Designing a minibinder against adenylyl-sulfate kinase

A methionine on a beta strand marks this site on adenylyl-sulfate kinase from Burkholderiaceae, with a largely hydrophobic helix face and a polar loop nearby. All structures and binding outcomes here are computer predictions, not measurements.

Target sequence: MSTTNLHVNPNNSHECNAIPPVLWLTGLSGAGKSTIARALCASLKANGKRTVTLDGDELRAGICSDLGFSVADRDENIRRIAHIAKLFNNEHYVTIVATISPLASQRTLARSIIGAGFIEVYVCTPLQECIRRDPKGLYARASRGEVRDFSGISSAYECPLHPDVMLDTSGITVESAVASILPLIDFLAPNVAFDGSKETPDRRSPVTTSPRDRRTST

Starting binder, 66 residues: MSERARRFLEALRRLAEDPRYEVTVERAPEEELEALREYAARSGEPAIFLEDPERGEVYRVQIRRR

Predicted complex (target, then binder):
Amino acid sequence: MSTTNLHVNPNNSHECNAIPPVLWLTGLSGAGKSTIARALCASLKANGKRTVTLDGDELRAGICSDLGFSVADRDENIRRIAHIAKLFNNEHYVTIVATISPLASQRTLARSIIGAGFIEVYVCTPLQECIRRDPKGLYARASRGEVRDFSGISSAYECPLHPDVMLDTSGITVESAVASILPLIDFLAPNVAFDGSKETPDRRSPVTTSPRDRRTST
Amino acid sequence: MSERARRFLEALRRLAEDPRYEVTVERAPEEELEALREYAARSGEPAIFLEDPERGEVYRVQIRRR
């Protein structure tokens, strides 16, 4: 038995040498970010990838529940999400972030925190379609002045100038949108399907801690 | 060529050689971001738009499983 173990971890027979992607889905409320993120995550998991979603609305129901929608609060929200994403990325997860992240400076900050695996995915569904969908009634409330600092309406949404990927969810199914990107992401995330002892999150905690019923637009 | 762009292109080359997939790549017009959105919306099919940062060219990519 003469293994040179500099290239192989003792507890598995496979190499883990590529940084998985962090997909940063940006776009308006109602663009389809959360729906795409969940479906893509499910498909990647079915393909044996360690995958997690970080949903902005769900995080605002927990770790970001102290934050509102001012520019400063959105900046802090993005900073927290990016650092969480980096922790998962360091554990070799494909990480899918679904959050509005309306300012270019916020996405630049996220990129600087996450590093080489960062992929900016612009879900570029037009505002008119997002308003038409209005899945949480937020656009209707904003039009009545009942929501302040609503990105794309009463506060800025700065479109990405050089996104890595653009997806428009108008007129196509979630399945089709996922199918258009899944093979690329699957390839970028080399399979580390060896024993799961190091990759298994410690989820011996328990019961379903359901995300709040508040949903980002889809 | 940036490292990100290089990773994407390598992935697309490998996918194009895989018999499970059909990969279509065509040059999109170099235009303002708004024009790219309108171009994407007009396509009517799912697609990825990738930018070559060295040339500033944008490509429409479609990946379909056979």
């Amino acid at each position: 038995m003469s293994t040179t173990n500099l290239h192989v971890n003792p507890n598995n027979s496979h190499e883990c040498n590529a940084i998985p992607p962090v997909l940063w889905l940006t776009g308006l409320s109602g663009a389809g970010k959360s729906t795409i993120a969940r479906a893509l995550c499910a498909s990647l998991k079915a393909n044996g990838k360690r995958t997690v979603t970080l949903d902005g609305d769900e995080l605002r129901a927990g770790i970001c529940s102290d934050l509102g929608f001012s520019v400063a609060d959105r900046d802090e929200n993005i900073r927290r999400i990016a650092h969480i994403a980096k922790l998962f990325n360091n554990e070799h997860y494909v990480t899918i972030v679904a959050t509005i992240s309306p300012l270019a400076s916020q996405r630049t900050l996220a990129r600087s925190i996450i590093g080489a695996g960062f992929i900016e995915v612009y879900v570029c569904t037009p505002l008119q379609e997002c308003i038409r969908r209005d899945p949480k009634g937020l656009y209707a409330r904003a039009s009545r002045g009942e929501v302040r600092d609503f990105s794309g309406i009463s506060s800025a949404y700065e479109c990405p100038l050089h996104p890595d990927v653009m997806l428009d969810t108008s007129g196509i199914t979630v399945e089709s949108a996922v199918a258009s990107i899944l093979p690329l992401i699957d390839f970028l995330a080399p399979n580390v399907a060896f024993d799961g002892s190091k990759e298994t999150p410690d989820r011996r905690s328990p019961v379903t801690t359901s995300p709040r019923d508040r949903r980002t637009s889809t | 060529m940036s490292e990100r762009a290089r990773r994407f292109l390598e992935a697309l080359r490998r996918l194009a050689e895989d018999p499970r997939y059909e990969v279509t790549v065509e040059r999109a017009p170099e235009e303002e971001l708004e024009a790219l959105r309108e171009y994407a919306a007009r396509s009517g099919e799912p697609a990825i738009f990738l930018e070559d940062p060295e040339r500033g060219e944008v490509y429409r990519v479609q990946i379909r499983r056979r």

Residues cited with numbers above 100 are the target's, and the rest are the binder's. Each variant is compared with the working design, the best so far.

1. Leu15Trp changes a first-helix residue touching Pro183, and Pro46Arg a loop residue against Ile172, Ser176 and Ser180. If both are introduced, the predicted verdict for binding is severe impairment. No reliable pose emerges. Either larger side chain may crowd the target's helix.

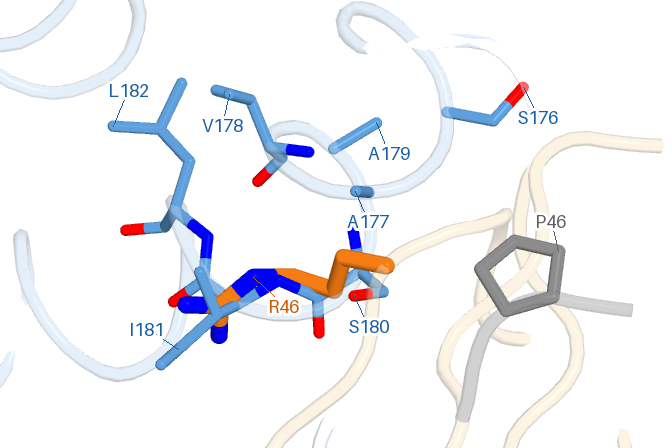
Pro46Arg overlaid on the earlier pose, with the old side chain gray, the new one orange, and target residues, including Ser176 and Ser180, blue. Throughout, dashed lines are the polar contacts of just the one model drawn; the description keeps to bonds found in a majority of the models.

2. Arg4Trp replaces a first-helix arginine that salt-bridges Asp164, and Ile48Ser a second-strand residue resting on Val165, Ser180 and Ile181. Under these mutations, predicted affinity goes down sharply. The binder cannot be placed with confidence, perhaps through loss of the charge pair, the hydrophobic packing or both.

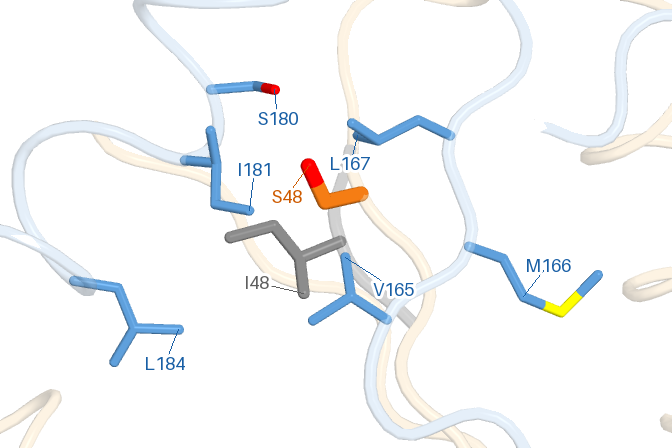
Ile48Ser overlaid on the earlier pose, beside target Val165, Ser180 and Ile181.

3. Tyr21Arg alters a first-strand contact with Pro183, and Leu50Met a second-strand residue grazing Asp164 and Val165. Provided both are present, the binder's hold is expected to loosen. The pose is uncertain. Aromatic rings stack well on proline, so losing the tyrosine is one plausible cause.

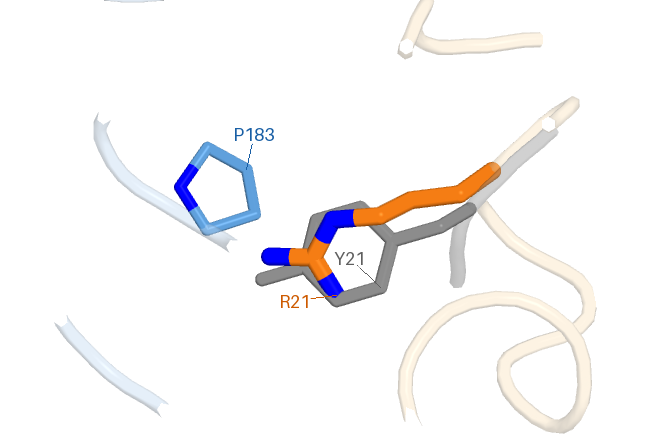
Tyr21Arg overlaid on the earlier pose, beside target Pro183.

4. Ile48Asn alone changes the side chain lying against Val165, Ser180 and Ile181. The affinity prediction is a steep decline from the working design. No dependable pose is found, and a polar amide probably suits this mostly nonpolar patch poorly.

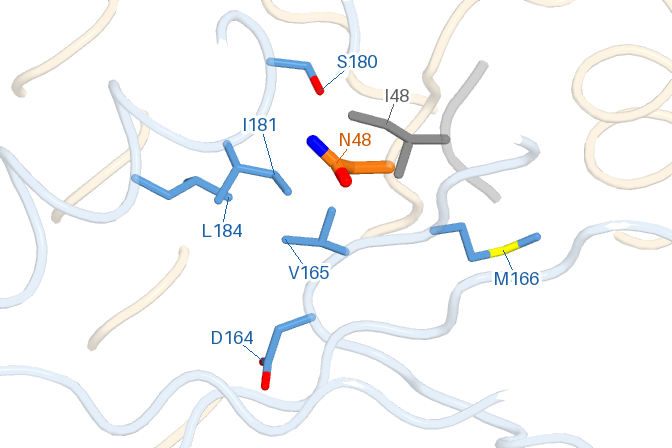
Ile48Asn with target Val165, Ser180, Ile181 and Leu184.

5. Ala11Phe enlarges a first-helix residue touching Leu188, while Leu36Arg puts a charge where the second helix meets Met166. If both are introduced, the computed verdict is impaired binding. The binder's placement is unresolved. Crowding at position 11 or charge beside the methionine could be responsible.

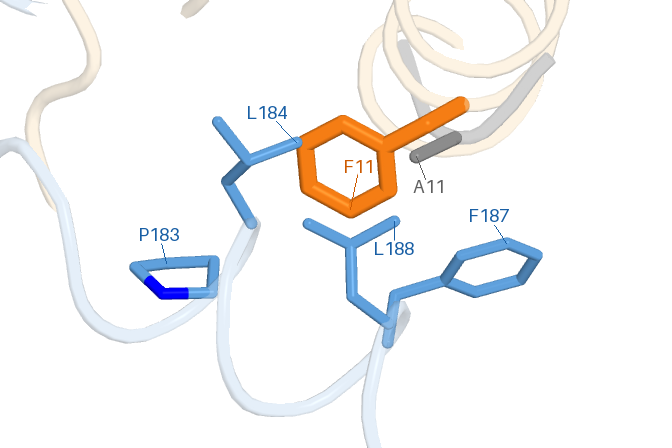
Ala11Phe overlaid on the earlier pose, near target Phe187 and Leu188.

6. Asp18Ser removes a charge from a loop with no consistent target contact. Under this mutation, predicted affinity goes up, and Ser18 joins the working design. The pose shifts, but serine finds no lasting partner either, so its contacts do not explain the gain.

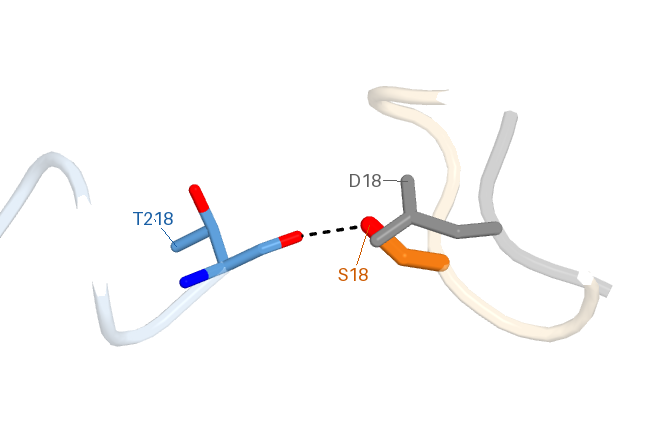
Asp18Ser with target Thr218.

7. Arg20Lys changes a loop residue without a regular target partner, and Tyr21Arg removes the ring against Pro183. Provided both are present, the modelled hold loosens greatly. No trustworthy pose remains. Suspicion again falls on losing Tyr21, although neither variant isolates it.

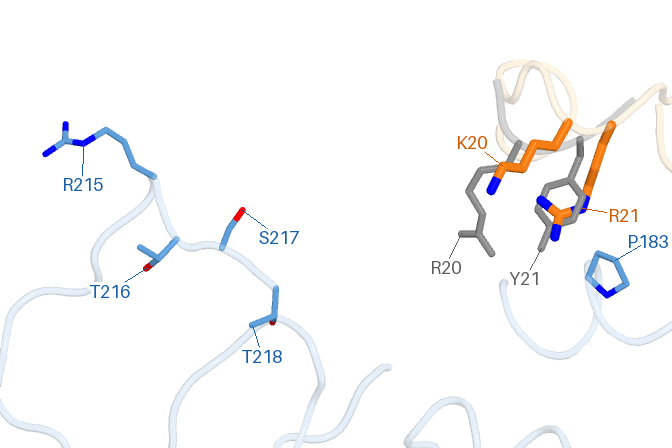
Tyr21Arg and Arg20Lys with target Pro183 and Arg215 through Thr218.

8. Phe49Tyr adds a hydroxyl to a second-strand residue that lies against Met166 and shares a backbone hydrogen bond with it. The affinity prediction is a decline from the working design. Tyrosine keeps both interactions, but the binder shifts and Leu15 leaves Phe187, so the cost may be indirect.

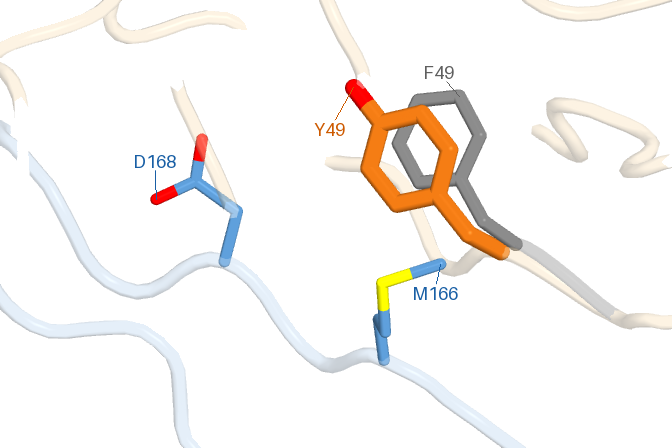
Phe49Tyr with target Met166 and Asp168.

9. Ala47Arg lengthens a loop residue that only brushes Met166 and Ser180. If it is introduced, the predicted verdict for binding is severe impairment. No convincing pose appears, suggesting that a long, charged side chain fits poorly here.

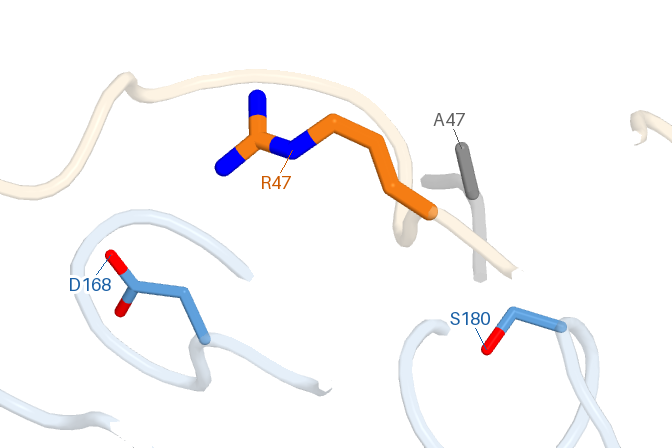
Ala47Arg overlaid on the earlier pose, near target Asp168 and Ser180.

10. Glu30Leu changes a loop residue with no stable contact, and Glu51Gln a second-strand residue that touches and hydrogen-bonds to His162. Under this pair, computed affinity goes up greatly, and both are kept. Gln51 retains those interactions and Leu30 grazes His162. As the pose shifts, Pro53 meets His162 and Arg37 salt-bridges Asp168, while Leu36 leaves Met166. Shedding negative charge may ease the approach to a surface bearing Asp164 and Asp168, but neither mutation can be credited alone.

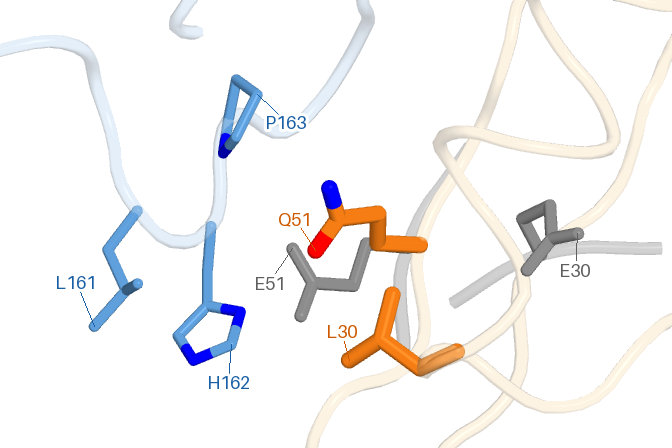
Glu51Gln and Glu30Leu with target Leu161, His162 and Pro163.

11. Arg4His replaces the arginine that pairs with Asp164 but lies near the positive Arg111, and Leu15Ile reshapes a contact with Pro183 and Phe187. Provided both are present, the hold is predicted to tighten, and both are carried forward. His4 touches Asp164 and hydrogen-bonds to the Phe118 backbone, Ile15 keeps the same partners, and Phe8 gains Leu184. Relief of repulsion from Arg111 may outweigh the lost salt bridge.

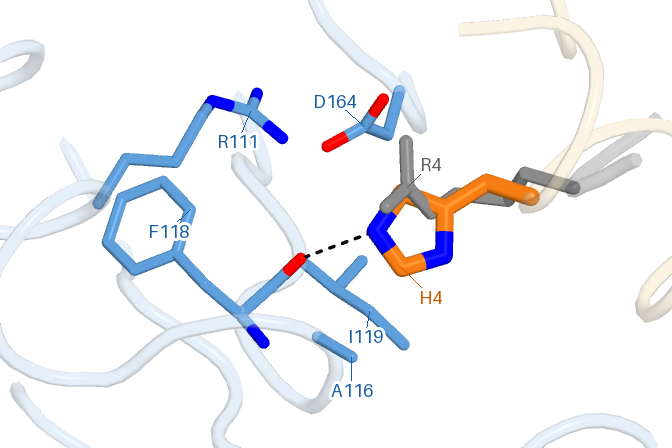
Arg4His with target Arg111, Phe118 and Asp164.

12. His4Arg restores arginine beside Phe118 and Asp164, while Arg37Glu reverses the charge of a second-helix residue that touches Cys124 and Met166 and pairs with Asp168. The affinity prediction is a decline from the working design. Arg4 regains its salt bridge but again approaches Arg111, and Glu37 loses Asp168, making only glancing contacts. Phe8 and Leu12 leave Leu184, and Ala11 trades Leu188 for Phe187. Unfavorable charge at either position could contribute.

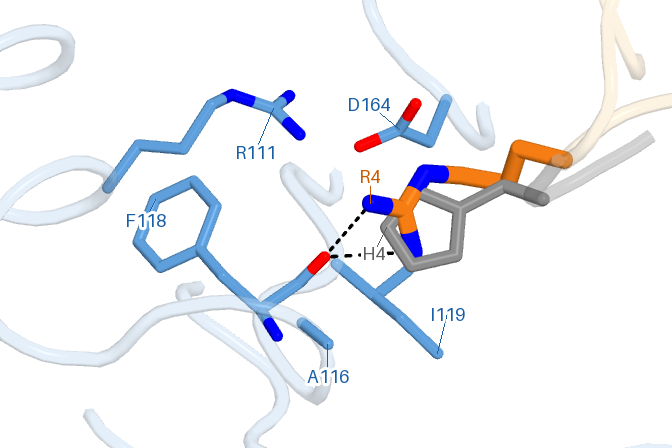
His4Arg with target Arg111, Phe118 and Asp164.

13. Phe49Tyr revisits the ring against Met166 in the current working design. If it is introduced, the computed verdict for binding is essentially no change, and Phe49 stays. The packing and backbone hydrogen bond persist. The hydroxyl seems to add nothing, and its earlier cost probably depended on the surrounding sequence and pose.

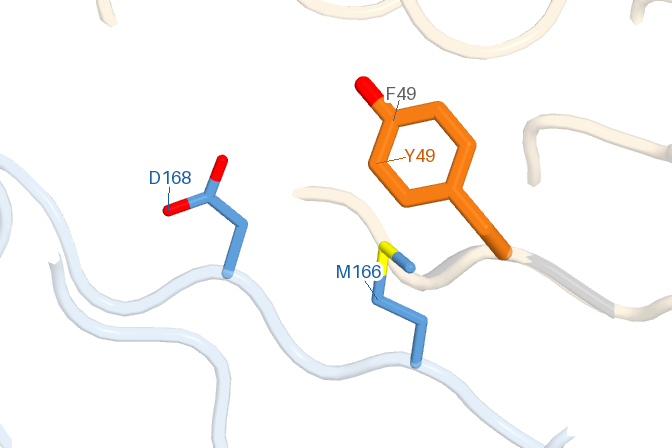
Phe49Tyr beside target Met166 and Asp168.

14. Ile15Leu returns leucine to the contact with Pro183 and Phe187. Under this mutation, predicted affinity holds about steady, and Ile15 stays. Leucine keeps both partners, while Ala11 moves from Leu188 to Phe187. The two isomers appear interchangeable, which points to Arg4His as the source of the gain in variant 11.

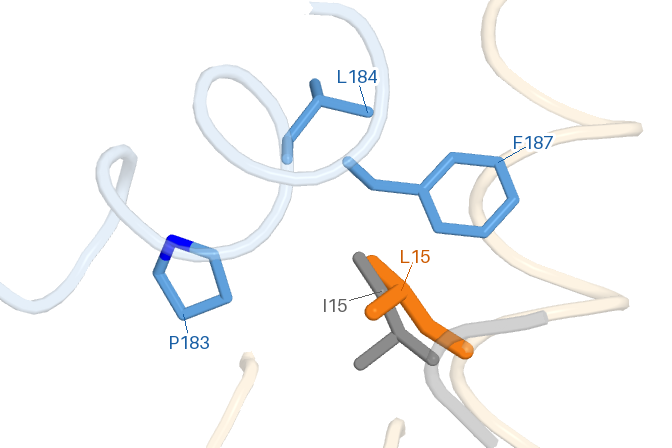
Ile15Leu with target Pro183, Leu184 and Phe187.

15. Phe49Ala removes the ring against Met166, and Leu50Phe enlarges a residue now resting on Val165. Provided both are present, the hold is expected to loosen greatly. Ala49 keeps only the backbone hydrogen bond, and Phe50 merely skims Asp164 and Val165. The pose shifts, bringing Pro46 onto Ser180 and separating Arg37 from Asp168. Strand pairing apparently needs well-fitted side chains to support it.

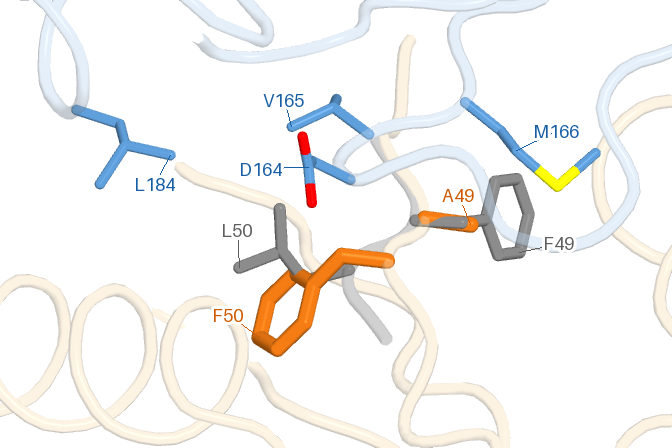
Phe49Ala and Leu50Phe with target Asp164, Val165 and Met166.

The best design overall is variant 11, predicted to bind far better than the start. It carries Arg4His, Leu15Ile, Asp18Ser, Glu30Leu and Glu51Gln.

Final sequence: MSEHARRFLEALRRIAESPRYEVTVERAPLEELEALREYAARSGEPAIFLQDPERGEVYRVQIRRR

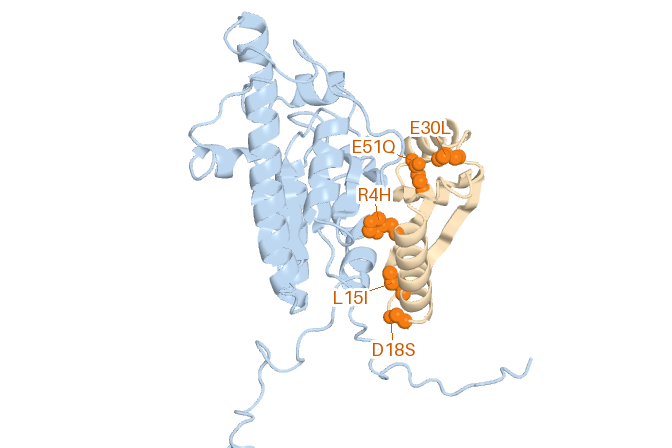
The final complex, with the target pale blue, the binder pale orange and side chains that differ from the start as orange spheres.

The predictions favor a binder strand that pairs with the backbone of the target's Met166 and covers its surroundings with nonpolar side chains: Ile48 against Val165 and Ile181, Phe49 on Met166, and Leu50 on Val165. Over the target's helix, from Pro183 to Leu188, they favor a hydrophobic face built from Phe8, a small Ala11, Leu12, and leucine or isoleucine at 15, probably helped by the ring of Tyr21.

Around this core, the favored design places histidine at 4 near Arg111, arginine at 37 opposite Asp168, and uncharged residues at 18, 30 and 51, the last two tested only together. The predictions most clearly disfavor a polar residue at 48 and arginine at 47. Paired mutations also caution, less directly, against arginine at 21, 36 or 46, glutamate at 37, alanine at 49, and large aromatic residues at 4, 11, 15 or 50.